# Reading a Minibinder's Interface with a DUF7662 Domain

The target, a DUF7662 domain-containing protein from a Dehalococcoidia bacterium: MEINCLVCGKAIEIPQFIDTDNYDGQINCPACKSLLQVRLFGSKLRRYEVVERGAVAAESNPGQVVGGEIDVESIARYNPLRDYLATYRAAQLNMTFEHIEHIIEAKLETAAYTFKSWWENDRENPQAIAWLEAGWEVEDVDMQRRGVVFKRAKTRQPHS

The starting minibinder: SYPIFKEFIDNLTNLITFFPGAVLRRIRKSGSISKKAFRKLFDELVNGMMDTYEEYLEKLKNQ

This is the structural model for those sequences.
């Protein structure tokens, strides 16, 4: 199981000693050394907060977001997309940007219409957390036709 | 009007705040960023900003 650091945005692989079915505790980001409070229940992230920012992140801090700091509210905006994708059994799902906007009940950011990299499968992007946690990946995006192809990722089984 | 102007500025701000992160993520993936890769990202930014400006002008014409 992987989660994106709320401070630097880099992927953190949950240590093997942590029970992802029932855990309430703190972990450090190996990249920025920030201390993060994590509540895992049923292999889902139920609560996720910054306890203490690492020295690397602190140096970048005065009034600017650097290195992919992601707050919980930005992630929560896309929860309806995560939930929609989690219920599908097909191997592929084609969606328009407008269909995604209908699901989340909000307009996508201007960056979504502008940068192909907004659609990358990178957990530093809060929108990507939604489809990756649902077990999907973006396979292709057509910026001119405003369509995205989702395909099922190889499942991260909670067997351990 | 102010709503149209605010939307225009908000959309520009979104593009400008996303761009540095796109560059950093490219550098992290590849170890560096070539002039060609940087120019591609910059062209996307410029095209998005121009599209945003043109939408603003169109909304002004239609009010």
């Amino acid at each position: 199981m992987e989660i994106n650091c709320l401070v630097c945005g880099k992927a953190i692989e949950i240590p093997q000693f942590i029970d992802t079915d029932n855990y309430d505790g703190q972990i450090n980001c190996p990249a920025c050394k920030s201390l993060l409070q994590v509540r895992l229940f049923g292999s889902k992230l139920r609560r996720y907060e910054v306890v203490e920012r690492g020295a690397v992140a602190a140096e970048s801090n005065p009034g600017q977001v650097v290195g992919g700091e992601i707050d919980v509210e930005s992630i929560a905006r896309y929860n309806p997309l995560r939930d929609y994708l989690a219920t599908y059994r097909a191997a592929q799902l084609n969606m328009t940007f407008e269909h995604i906007e209908h699901i989340i009940e909000a307009k996508l950011e201007t960056a979504a219409y502008t940068f192909k990299s907004w659609w990358e499968n990178d957990r530093e992007n809060p929108q990507a957390i939604a489809w990756l946690e649902a077990g999907w990946e973006v396979e292709d995006v057509d910026m001119q036709r405003r369509g995205v192809v989702f395909k099922r990722a190889k499942t991260r089984q909670p067997h351990s | 009007s102010y709503p149209i102007f605010k939307e225009f500025i908000d959309n520009l701000t979104n593009l400008i705040t996303f761009f540095p992160g796109a560059v950093l993520r490219r550098i992290r993936k590849s170890g560096s960023i070539s002039k060609k890769a940087f120019r591609k990202l910059f062209d996307e930014l410029v095209n998005g900003m121009m599209d945003t400006y043109e939408e603003y002008l169109e909304k002004l014409k239609n009010q």

The site ran from target E109 to N125, a mix of helix and loop. Residues numbered above 100 belong to the target, and every mutation is in the 63-residue binder. At the start, the binder's first helix laid L15, F18 and F19 against F115, with hydrogen bonds and salt bridges on either side. Its second helix reached F115 through E44 and L45.

All structures and binding effects here came from computer prediction, with nothing measured at the bench. Each design was made from, and compared with, the reference: the best design up to that point.

## 1. N14Q and E55K

We begin with N14Q and E55K, which together were expected to hurt binding. N14 had hydrogen-bonded to the backbone of T110 and A111. The longer glutamine still rested against E109 but lost the bond to A111. Position 55 made no lasting contact either way, so the lost bond was the likelier cause, though untested alone.

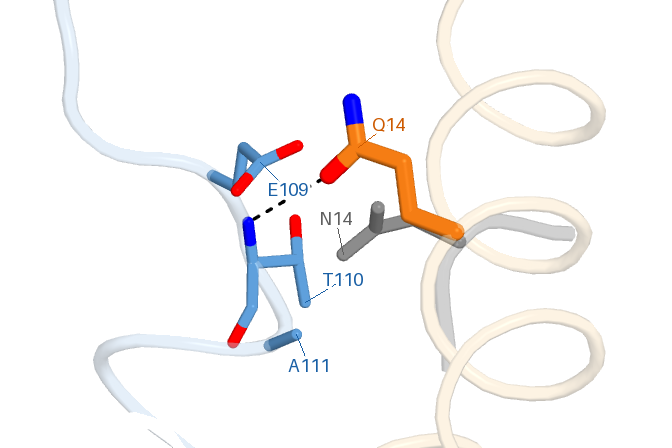
N14Q beside target E109, T110 and A111, with the old side chain gray, the new one orange and target residues blue. These views use one predicted model apiece and draw its polar contacts as dashes; only those that persist from model to model count as bonds in the text.

## 2. E44F

E44F was expected to hurt badly. The glutamate had leaned on F115, and one might imagine a second ring stacking there. Instead, the model could no longer place the binder reliably, suggesting that this spot needed more than a hydrophobic surface.

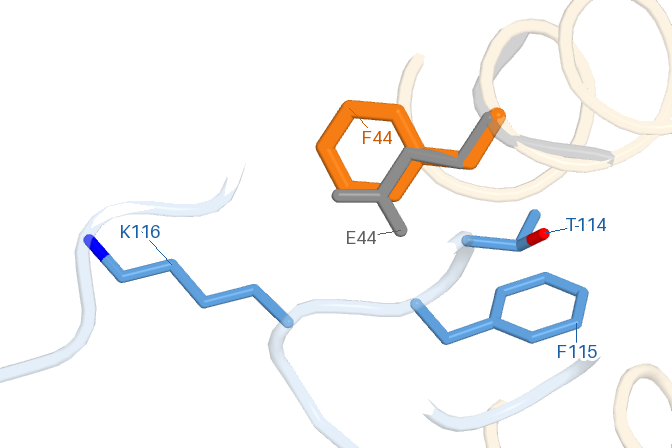
E44F overlaid on the earlier pose, near target T114, F115 and K116.

## 3. F18W

With F18W, binding was expected to suffer. Tryptophan kept phenylalanine's contacts with A111, F115 and W118 and added S117 and N125, but binder L15 lost touch with A111. Perhaps the larger ring reached further at its neighbor's expense.

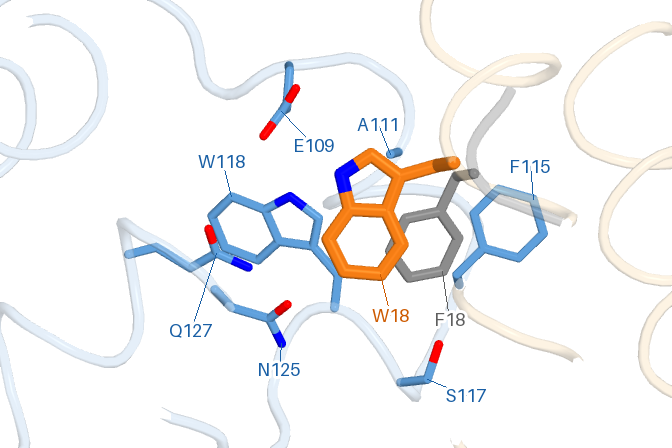
F18W among target residues including A111, F115, S117, W118 and N125.

## 4. D43T

D43T was expected to help, and it became part of the reference. Neither residue held on to the target, but binder K29 gained a salt bridge to D122. Removing a negative charge might have suited this acidic site, although any effect was indirect.

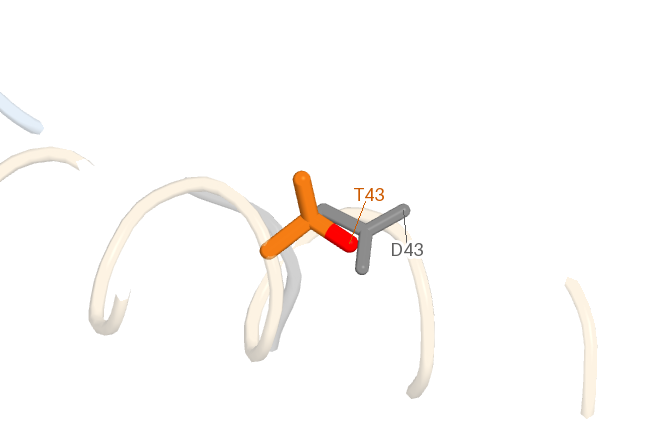
D43T, with no target residue near enough to show.

## 5. D10S, N14E and F18Y

The combination of D10S, N14E and F18Y was expected to hurt severely. Position 10 stayed off the target, while tyrosine kept the ring's packing and added hydrogen bonds to S117 and the backbone of S117 and W118. However, E14 lost the bond to A111 and brought a negative charge close to E109. Repulsion was a plausible culprit, but the mutations were not separated.

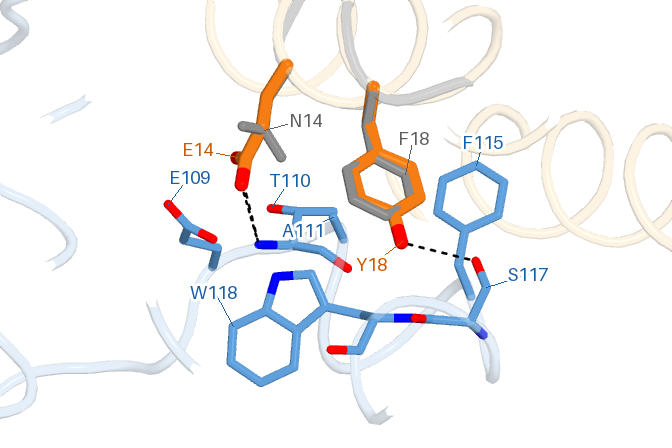
F18Y and N14E, with the old binder overlaid on the new pose, near target E109, T110, A111, F115, S117 and W118.

## 6. L15F and E44T

Pairing L15F with E44T was expected to do great harm. L15 had nestled among T110, A111, T114 and F115, and E44 had touched F115. No dependable binding arrangement emerged. Crowding by the ring or loss of the glutamate could each have been responsible.

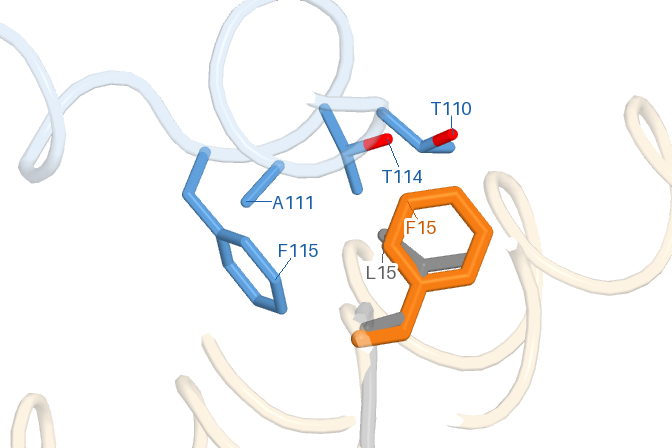
L15F overlaid on the earlier pose, near target T110, A111, T114 and F115.

## 7. E44I and T52Y

E44I with T52Y was expected to hurt heavily, and the binder's position became uncertain. Isoleucine removed the acid beside F115, while tyrosine added bulk where T52 had only grazed T110. The result echoed E44F, though the tyrosine may have contributed.

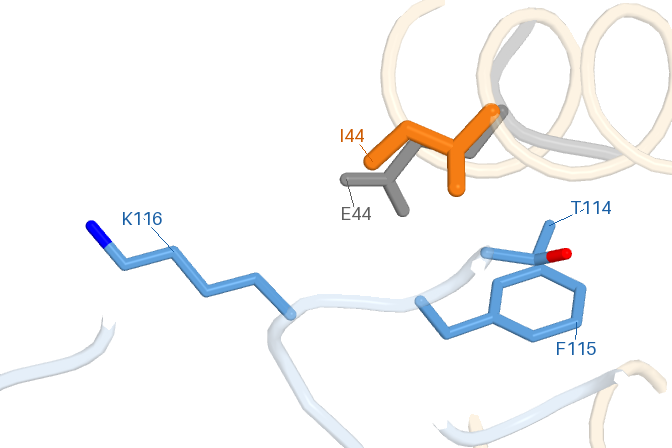
E44I overlaid on the earlier pose, near target T114, F115 and K116.

## 8. L24I and M50S

Together, L24I and M50S were expected to help, and both were carried forward. Neither position engaged the target before or after, so the contacts offered no explanation.

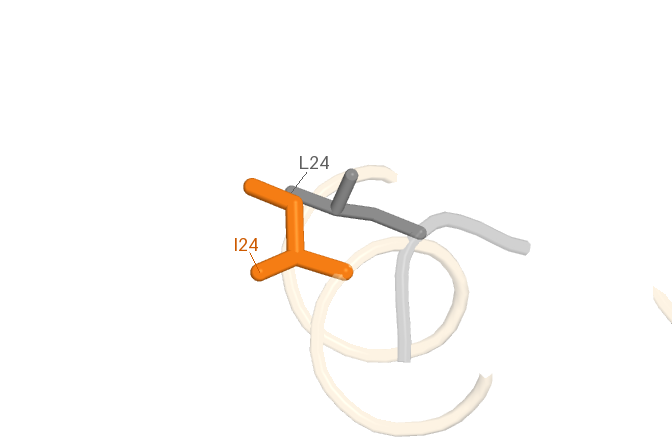
L24I, with no target residue in range.

## 9. L15F, R28E and E44R

For L15F, R28E and E44R, the expectation was a steep loss of binding. The model found no trustworthy placement. R28E put an acid where arginine had paired with E124, E44R reversed the charge beside F115, and L15F enlarged a central residue. Any of them might have done the damage.

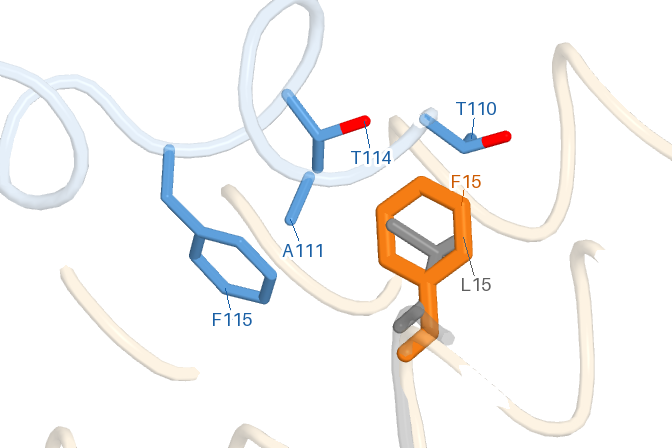
L15F set onto the earlier pose, beside target T110, A111, T114 and F115.

## 10. P20I, K40V and T52A

P20I, K40V and T52A were expected to help, and all joined the reference. None of the new residues made steady contact, and T52's faint touch on T110 disappeared.

Elsewhere, binder F18 picked up S117, R25 settled against E124, and R26 formed a salt bridge with E120. Meanwhile K29 let go of E120, and L15 of A111. Replacing a helical proline may have reseated the first helix, but no mutation could be credited individually.

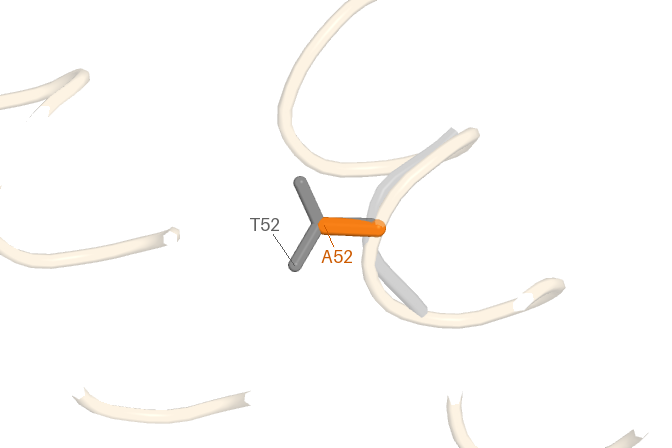
T52A, with the old binder overlaid on the new pose and no target residue close enough to show.

## 11. N14Q, F18A and G48D

N14Q, F18A and G48D were expected to hurt greatly, and no convincing complex was predicted. Alanine removed the ring that had packed against A111, F115, S117 and W118. Glutamine replaced an asparagine bonded to E109, T110 and A111, and aspartate added bulk and charge where glycine had skimmed T114. Their shares of the loss remained unknown.

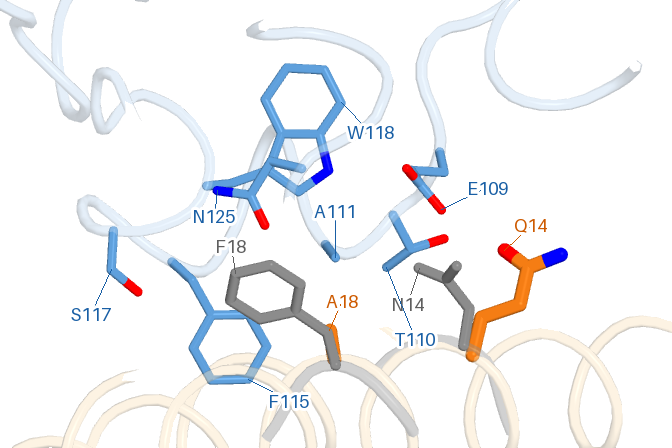
F18A and N14Q overlaid on the earlier pose, near target residues including E109, A111, F115 and W118.

## 12. R28P

R28P was expected to hurt. The salt bridge to E124 vanished, as did binder K29's bridge to D122 and N14's hydrogen bond to E109. Proline tends to disrupt helices, which might explain why the losses spread.

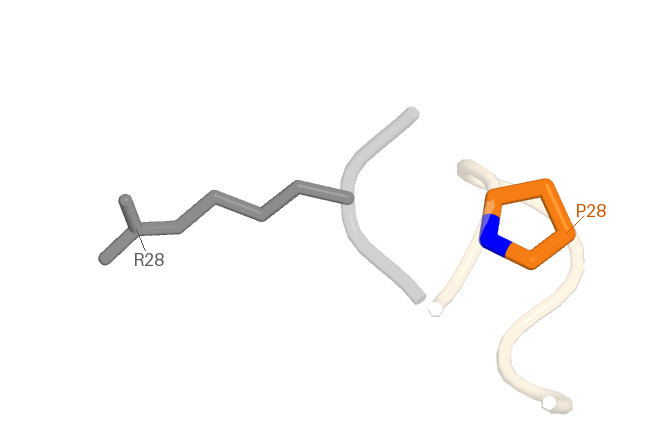
R28P, with the old binder overlaid on the new pose and no target residue near enough to draw.

## 13. L45I

L45I was expected to make little difference, and the reference kept its leucine. Both side chains lay against F115, which apparently accepted either shape here.

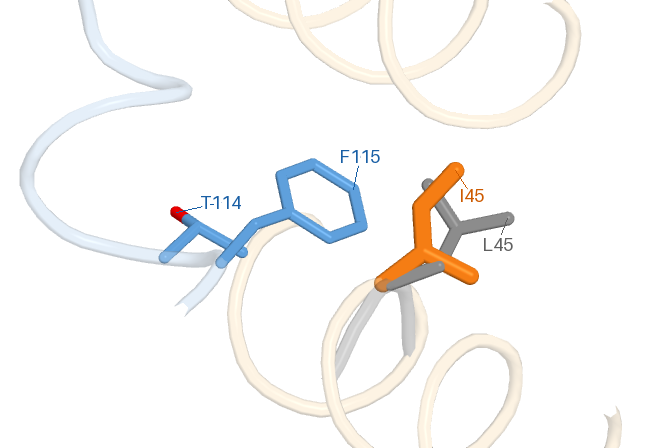
L45I, with the old binder overlaid on the new pose, beside target T114 and F115.

## 14. N11E and F18E

A large drop in binding was expected from N11E with F18E. E11 still touched T110 but lost asparagine's hydrogen bond to it. E18 lost S117 and placed a charge against A111, F115 and W118. Burying an acid among those nonpolar residues was probably costly, though neither mutation was tested alone.

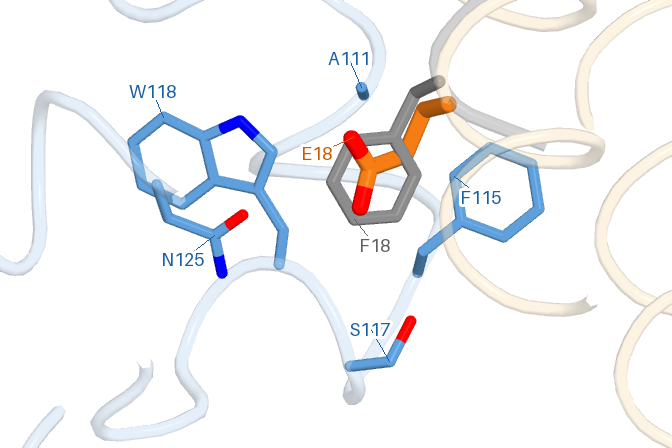
F18E among target A111, F115, S117, W118 and N125.

## 15. N11D, L15F and R28Y

N11D, L15F and R28Y were expected to hurt sharply, leaving the complex poorly defined. They altered the hydrogen-bonding partner of T110, the leucine against T114 and F115, and the arginine paired with E124. Every design containing L15F fared this badly, but always alongside other mutations.

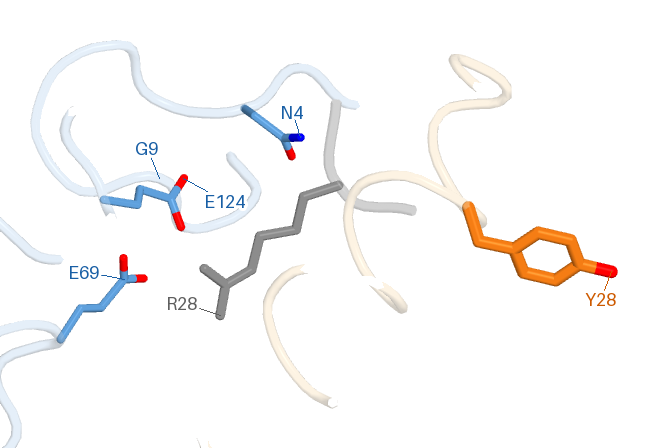
R28Y overlaid on the earlier pose, near target N4, G9, E69 and E124.

## 16. E44K

On its own, E44K was expected to hurt a great deal. In the reference, E44 both touched F115 and hydrogen-bonded to the backbone of K116. Lysine kept only the packing, while binder L15 lost F115 and R26 lost E120. A carboxylate can accept a backbone hydrogen bond, and its absence could account for the trouble with every replacement tried here.

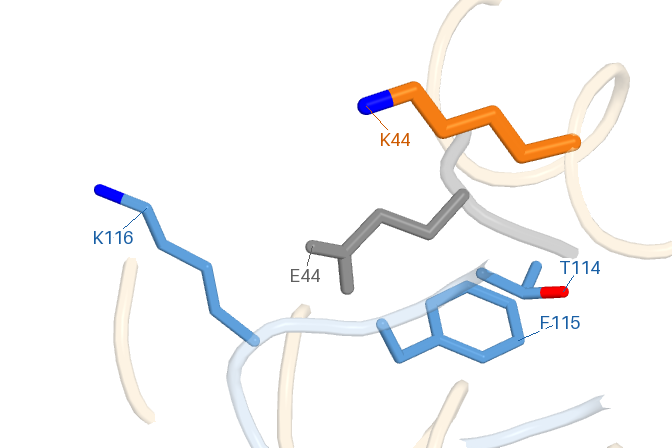
E44K beside target T114, F115 and K116.

## What the predictions favored

The best design overall was design 10: SYPIFKEFIDNLTNLITFFIGAVIRRIRKSGSISKKAFRVLFTELVNGMSDAYEEYLEKLKNQ

It carried P20I, L24I, K40V, D43T, M50S and T52A. Its interface was predicted with confidence, and it was expected to bind far better than the start, although none of these residues steadily touched the target.

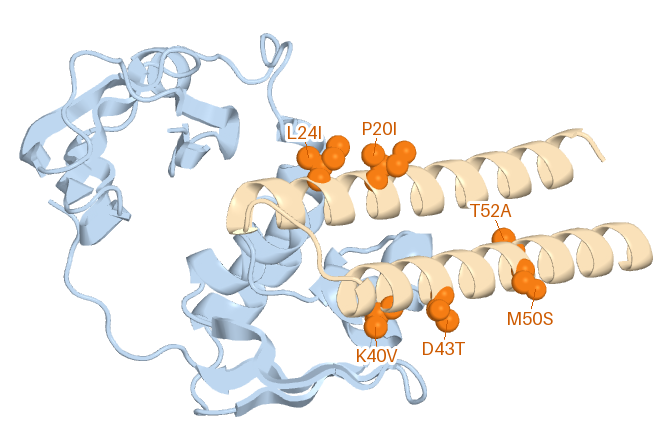
The final complex, with the target pale blue, the binder pale orange and side chains changed from the start as orange spheres.

The predictions favored a hydrophobic core around target F115, built from binder L15, F18, F19 and L45. Position 18 did best as phenylalanine, while 45 tolerated isoleucine. Beside that core, they favored glutamate at 44, bonded to the K116 backbone, and asparagines at 11 and 14, bonded along E109 to A111. Binder R26, R28 and K29 supplied positive partners for E120, E124 and D122, with R25 reaching E124 and N125.

The clearest things to avoid were phenylalanine or lysine at 44, tryptophan at 18 and proline at 28. With less certainty, since they came only in combinations, the predictions also argued against extra bulk at 15 and acids at 11, 14, 18 or 28.